The binder covers a surface made mostly of β-strands, edged by loops and helices, where histidines, glycines and hydrophobic side chains lie near charged residues. It belongs to a bacterial pyridoxamine 5'-phosphate oxidase N-terminal domain-containing protein.

Target: MISDQLVEFLHGPSFLHLGTRDADLRPAHTAAVGAVAHDDRRTVTVFVPAARAGRALEHLRQNGRVALGAGQMSHEAYQFKGTFLSSRPTDEADIARQEAFRLRFLDSLRQGYPEEIARPLSLGFAYRPGVAITFRVEEIFRQTPGPGAGEKLA

Starting 76-residue minibinder: MKVFYVVVKRRKDGDKFKFDVELRDFEGDLVKTIEIDDEKDVKKVIKKEMPGRKPLSFVSMLDEDGGLIFVITYVA

Predicted starting complex, target first:
């Protein structure tokens, strides 16, 4: 389901956003601070600060529908859509994953931006107590502007 | 330097769409919400609120019934 390239994209310097909606289909946005594609190439865990996870979790209990949007400063972007499986508080292993994500983000930014831009951007992904939200990916769409925008990739 | 999200939320309302344009800080906290009835005004409002600012990234999340979350990340 999730290709090697898309796993690398999710683990790379991506801005990550979770989309949910209530029973009336009113959308809600939650900024995420990291994501892990699992070895099964179908399951993704997204890290969200606990202070901002409440509405998303409420929606997911109601209907289980999840969208994860990921975009990079190249403007390359994808949407991963699927079904909520579970959530749990973040743990010590998640701290290490989030810090590794932040450092990869920082390293990528330094290749194109001065330190006074790169370092503050990377701190947006600093660890905070949070929720790990796990979902099964059922559809993937290319959202990169230009040829192939909106194409279903899987 | 400050980083902001502009979050456009589109939802179906009968045969029409309604839009909320949210300005959020990089922590995700809501700074301002602007309700918009006409899609043509969405770009105008964003331009007014984020004049001359360079977008870093664009993220779209489309729902099956036409709902949309569109996120623009800006450097302040």
């Amino acid at each position: 389901m999730i290709s090697d390239q898309l796993v690398e994209f999710l683990h790379g310097p991506s801005f990550l956003h979770l989309g949910t909606r209530d029973a009336d289909l009113r959308p809600a946005h939650t900024a995420a601070v990291g994501a892990v594609a699992h070895d099964d190439r179908r399951t993704v865990t997204v890290f969200v600060p606990a202070a901002r996870a409440g509405r998303a979790l409420e929606h997911l209990r109601q209907n289980g529908r999840v969208a994860l949007g990921a975009g990079q400063m190249s403007h390359e972007a994808y949407q991963f859509k699927g079904t909520f499986l579970s959530s749990r508080p973040t743990d010590e292993a998640d701290i290490a994953r989030q810090e590794a994500f932040r450092l990869r983000f920082l390293d990528s930014l330094r290749q194109g931006y001065p330190e006074e831009i790169a370092r503050p951007l990377s701190l947006g992904f600093a660890y905070r107590p949070g929720v790990a939200i796990t979902f099964r990916v059922e559809e993937i769409f290319r959202q990169t502007p230009g040829p192939g925008a909106g194409e279903k990739l899987a | 330097m400050k980083v902001f999200y502009v979050v456009v939320k589109r939802r179906k309302d009968g045969d029409k769409f309604k839009f909320d344009v949210e300005l959020r800080d990089f922590e995700g906290d809501l700074v301002k919400t602007i309700e918009i009835d006409d899609e043509k005004d969405v770009k105008k409002v964003i331009k007014k609120e984020m004049p001359g600012r360079k977008p870093l990234s664009f993220v779209s999340m489309l729902d099956e019934d036409g709902g949309l979350i569109f996120v623009i990340t800006y450097v302040a």

All structures and binding changes here are computed, not measured in the lab. Each mutant is made from and compared with the template, the best design so far. Substitutions always refer to the binder.

## Mutant 1

Q: Does V7F+R10E+R11K+E64R bind better or worse than the template?

A: Far worse, by prediction, with no reliable placement on the target. Binder Glu64 forms salt bridges with target Arg65 and Lys81, which arginine could repel, but the other substitutions may also matter.

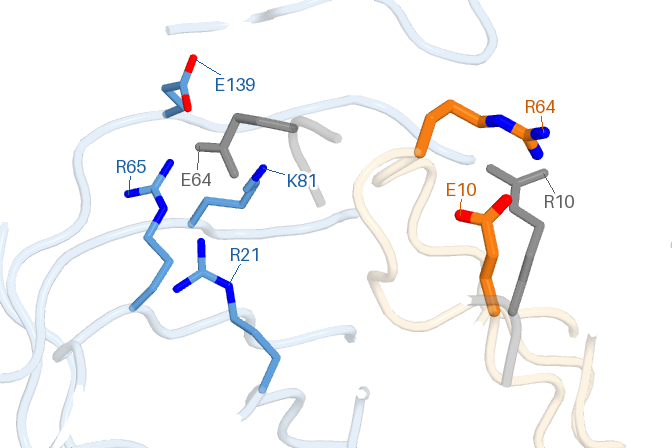
E64R and R10E on the template's pose with target Arg21, Arg65, Lys81 and Glu139; old side chains are gray, new ones orange and target residues blue. These views use one predicted model apiece and draw its polar contacts as dashes; the text follows the consensus of the predictions, so the two can differ.

## Mutant 2

Q: What does M61V do to predicted affinity?

A: It lowers it. Binder Met61, on strand 4, lies across target His17, Leu18, Gly19, Ala67, Leu68, Gly69 and Gln79. Valine packs only against His17 and Leu18, and binder Leu62 loses its backbone hydrogen bonds to target Gln79 and Lys81. Valine seems too short.

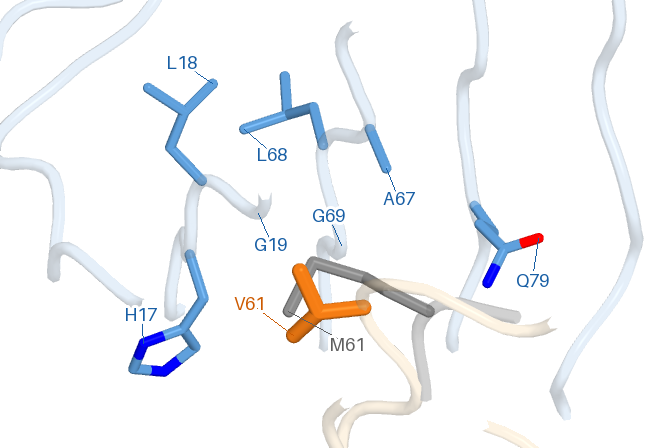
M61V with target His17, Gly19, Ala67, Gly69 and Gln79.

## Mutant 3

Q: How does L56V affect modelled binding?

A: It weakens it. On strand 4, valine touches target Phe15 and Met73 just as leucine does, so the contacts do not explain the drop.

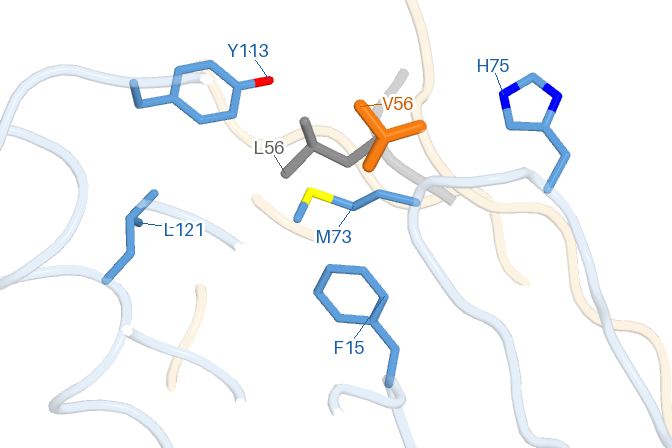
L56V with target Phe15 and Met73.

## Mutant 4

Q: Is V59F expected to bind better or worse?

A: Much worse. Binder Val59, on strand 4, rests against target His17, Gly69 and Ala70. Phenylalanine loses Ala70, and binder Met61 loses target His17 and Leu18, suggesting that the ring crowds a tight site.

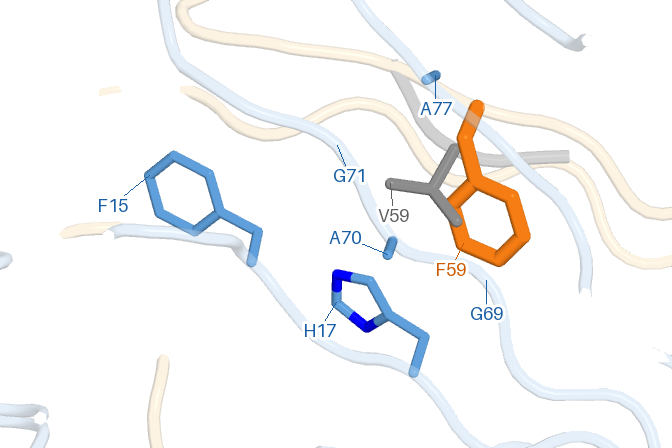
V59F with target His17, Gly69 and Ala70.

## Mutant 5

Q: What does D65E do to computed affinity?

A: Nothing meaningful. Either acid in this binder loop touches target Leu25, so the extra length appears tolerated.

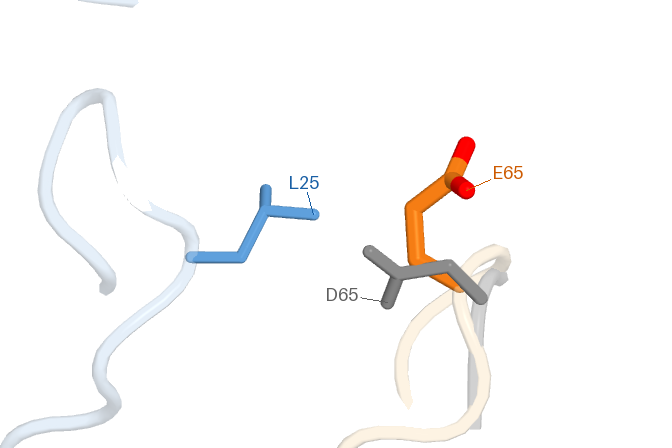
D65E with target Leu25.

## Mutant 6

Q: How does R24K change predicted binding?

A: It improves it, and this mutant becomes the template. On strand 2, arginine only grazes target His29. Lysine packs against it and hydrogen-bonds to its backbone and side chain, probably because its compact tip fits better.

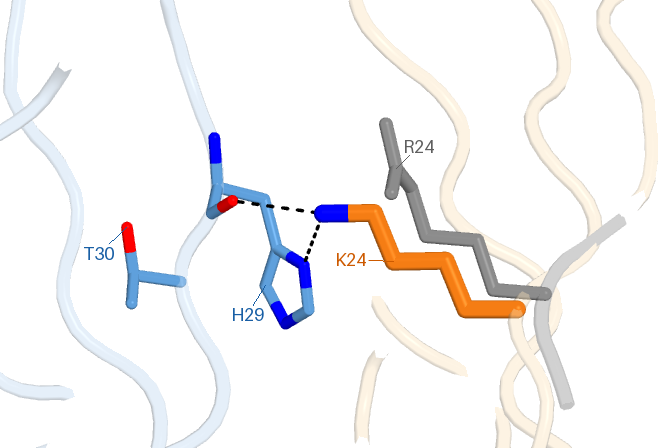
R24K with target His29 and Thr30.

## Mutant 7

Q: Should V59H bind better or worse, according to the model?

A: Far worse. Histidine gains a hydrogen bond to the backbone of target Tyr78 but gives up valine's packing on target His17. Like phenylalanine, it may be too bulky.

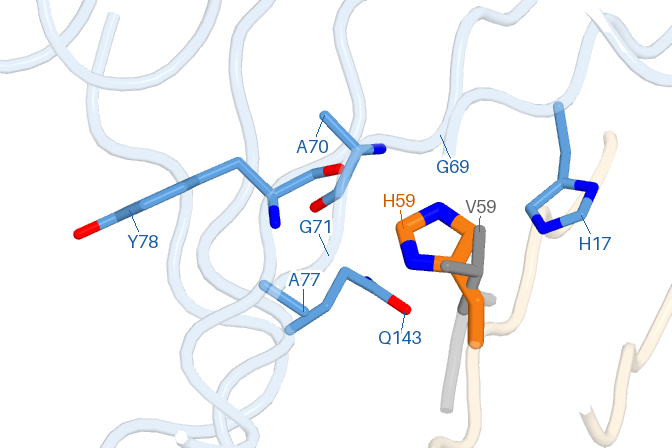
V59H with target His17, Gly69, Ala70 and Tyr78.

## Mutant 8

Q: What does S57V do to predicted affinity?

A: It holds about steady. On strand 4, valine keeps serine's contact with target Phe15 and adds Gly71, Gln72 and Met73. Binder Leu56 loses target Phe15, however, so the changes may cancel.

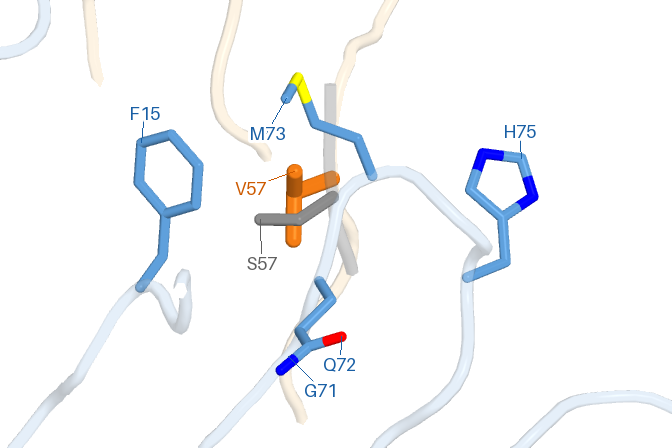
S57V with target Phe15, Gly71, Gln72 and Met73.

## Mutant 9

Q: How does Y5K+F26R+L62M+V75A affect computed binding?

A: It falls sharply, and no convincing complex emerges. In the template, binder Tyr5 meets target His17 and Ala31, binder Phe26 meets target Gly124, and binder Val75 meets target Leu121. Charged or smaller replacements plausibly spoil this packing, though no substitution is isolated.

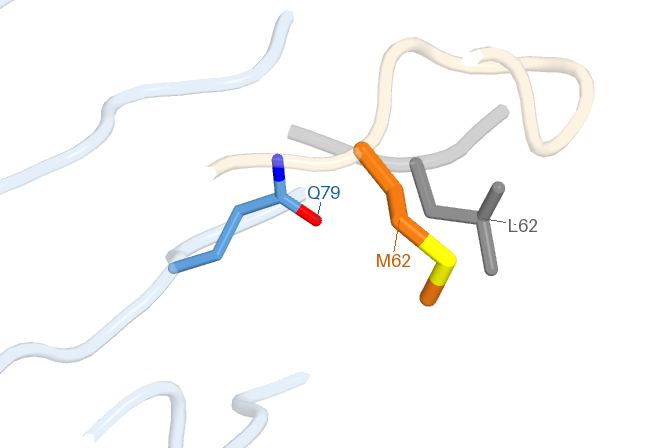
L62M with target Gln79.

## Mutant 10

Q: Is M61N predicted to bind better or worse?

A: Much worse. Asparagine loses methionine's broad packing and merely brushes target Gln79. Together with the valine result, this suggests a need for both length and hydrophobicity.

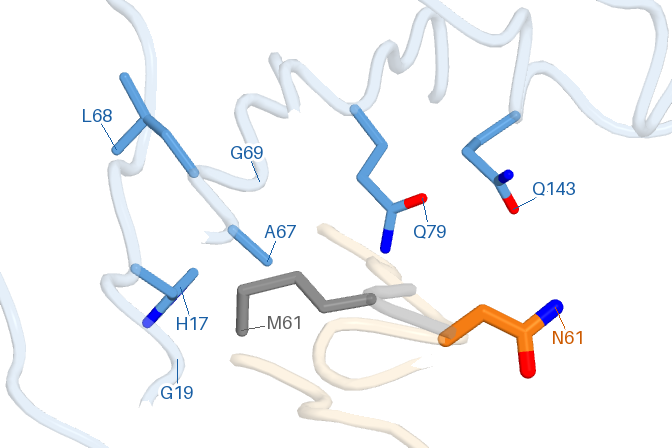
M61N with target His17, Gly19, Ala67, Gly69 and Gln79.

## Mutant 11

Q: What does V71Y do to modelled affinity?

A: It lowers it greatly. On strand 5, tyrosine keeps valine's contact with target His17 and adds His29, while binder Met1 loses target Ile117. The large ring may shift the binder.

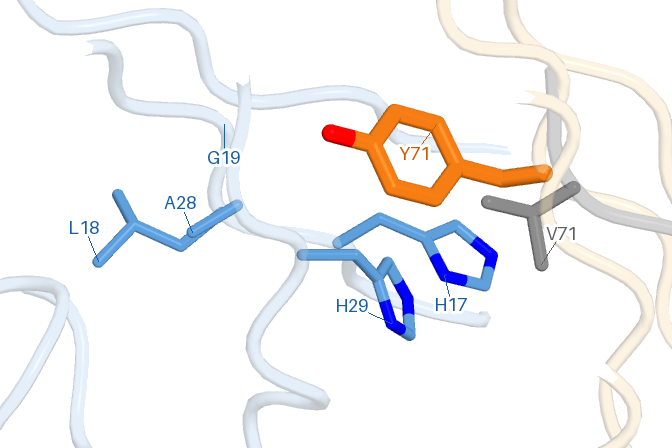
V71Y with target His17 and His29.

## Mutant 12

Q: How does K24Y+L56R+V59A+V75E change expected binding?

A: It weakens it greatly. Binder Tyr24 lacks lysine's hydrogen bonds to target His29, binder Ala59 makes no lasting contact, and the newly charged positions 56 and 75 lose target Phe15 and Leu121, respectively. Any of these could contribute.

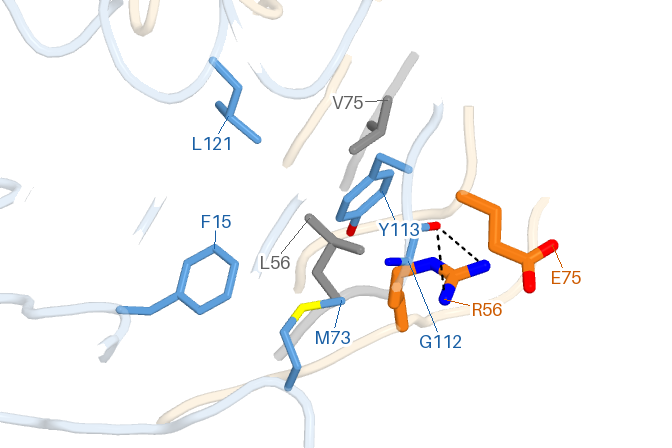
L56R and V75E with target Phe15, Met73, Tyr113 and Leu121.

## Mutant 13

Q: Does R10P bind better or worse in the model?

A: Far worse. Binder Arg10 hardly reaches target Pro27, so little direct contact is lost. Proline lacks a backbone NH and may distort strand 1; binder Lys24 also stops packing against target His29.

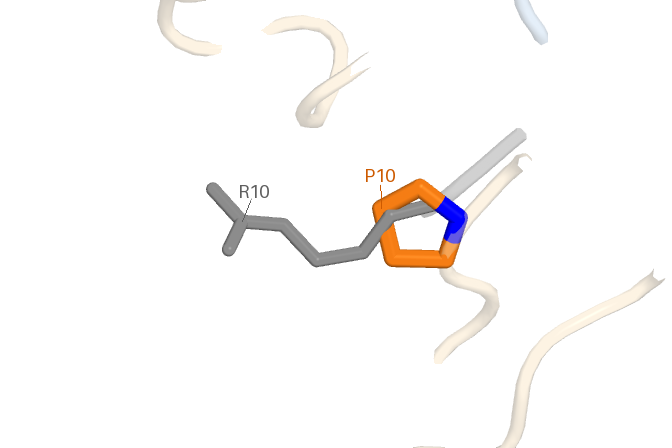
R10P, with no target residue close enough to draw.

## Mutant 14

Q: What does K9L+F58Y+F70Q+V75I do to predicted affinity?

A: It raises it, making this the template. Binder Leu9 gives up lysine's hydrogen bond to the backbone of target Pro27, but packs against Pro27 and Ala28 and removes a positive charge near target Arg55. Binder Tyr58 adds target Pro145 to its His75 contact, and binder Ile75 adds target Tyr113 to Leu121. Position 70 has no stable contact before or after. Broader packing may help, but the credit cannot be divided.

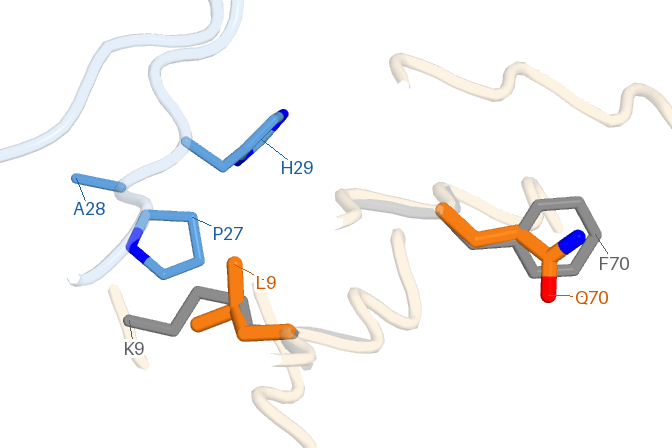
K9L and F70Q with target Pro27, Ala28 and His29.

## Mutant 15

Q: How does L9P+L62A+D65E+V71L affect modelled binding?

A: It drops steeply. Binder Pro9 loses most of leucine's packing on target Pro27 and Ala28, and binder Ala62 loses the backbone hydrogen bond to target Gln79. Positions 65 and 71 keep their partners. Another strand proline is a plausible cause, untested alone.

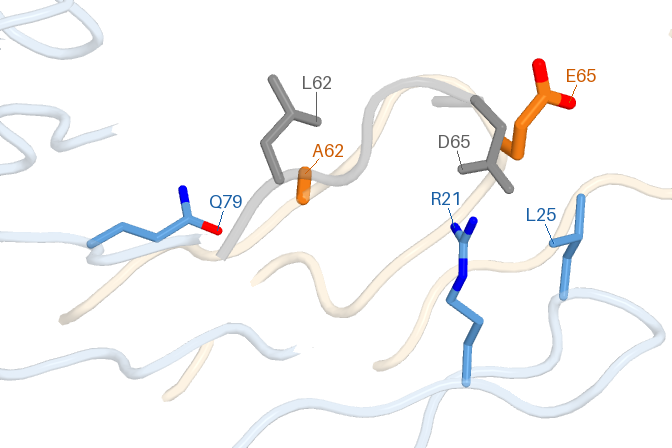
L62A and D65E with target Arg21, Leu25 and Gln79.

## Mutant 16

Q: Is S60P expected to bind better or worse?

A: Worse. Proline packs against target Gln143, which serine only skims, and gains a backbone hydrogen bond to it. Yet binder Met61 loses target His17, suggesting that proline disturbs strand 4.

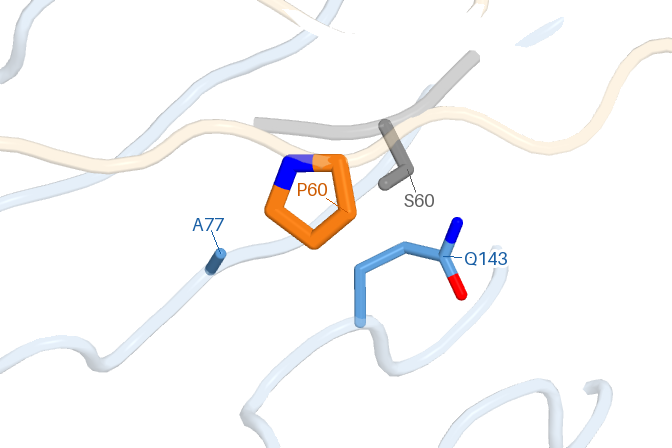
S60P with target Ala77 and Gln143.

## Mutant 17

Q: What does M1L+K24N+D29Q+I75K do to computed affinity?

A: It lowers it sharply. Binder Leu1 loses target Ile117, binder Asn24 loses target His29, and binder Lys75 loses target Leu121. At binder position 29, a salt bridge to target Arg52 becomes a hydrogen bond. These losses may add up.

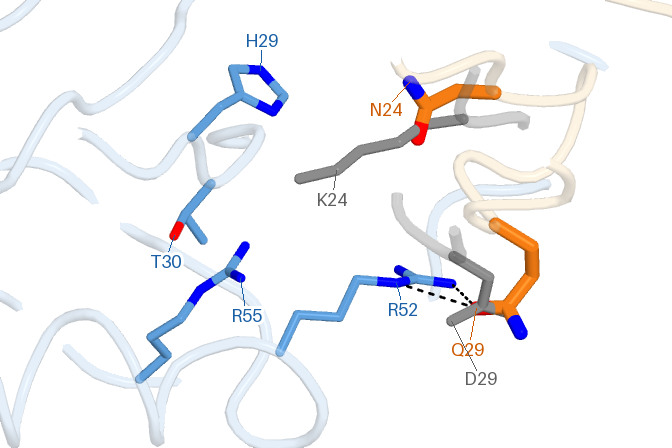
K24N and D29Q with target His29, Thr30, Arg52 and Arg55.

## What the target wants

The best design overall is mutant 14, carrying R24K and K9L+F58Y+F70Q+V75I. It is predicted to bind better than the start, with a confidently modelled interface.

Final sequence: MKVFYVVVLRRKDGDKFKFDVELKDFEGDLVKTIEIDDEKDVKKVIKKEMPGRKPLSYVSMLDEDGGLIQVITYIA

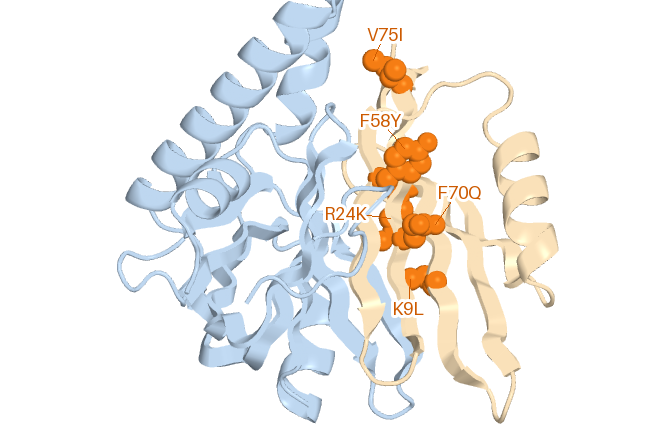
The final complex, with the target pale blue, the binder pale orange and side chains differing from the start as orange spheres.

The predictions favor a long hydrophobic side chain, methionine, at binder position 61, spanning the strands around target Gly19 and Gly69. They favor compact valines at binder positions 59 and 71 against target His17, leucine over valine at 56, and lysine at 24 to hydrogen-bond with target His29.

Evidence from combined substitutions is less direct. It favors leucine at binder position 9, tyrosines at 5 and 58, and isoleucine at 75. The model also retains binder Asp29, Asp63 and Glu64 opposite target arginines and lysine, along with the backbone hydrogen bonds of binder Leu62.

The predictions argue against rings at binder positions 59 and 71, shorter side chains at 61, and prolines in the contacting strands. Extra contacts alone, as with S57V and V71Y, do not ensure better predicted binding.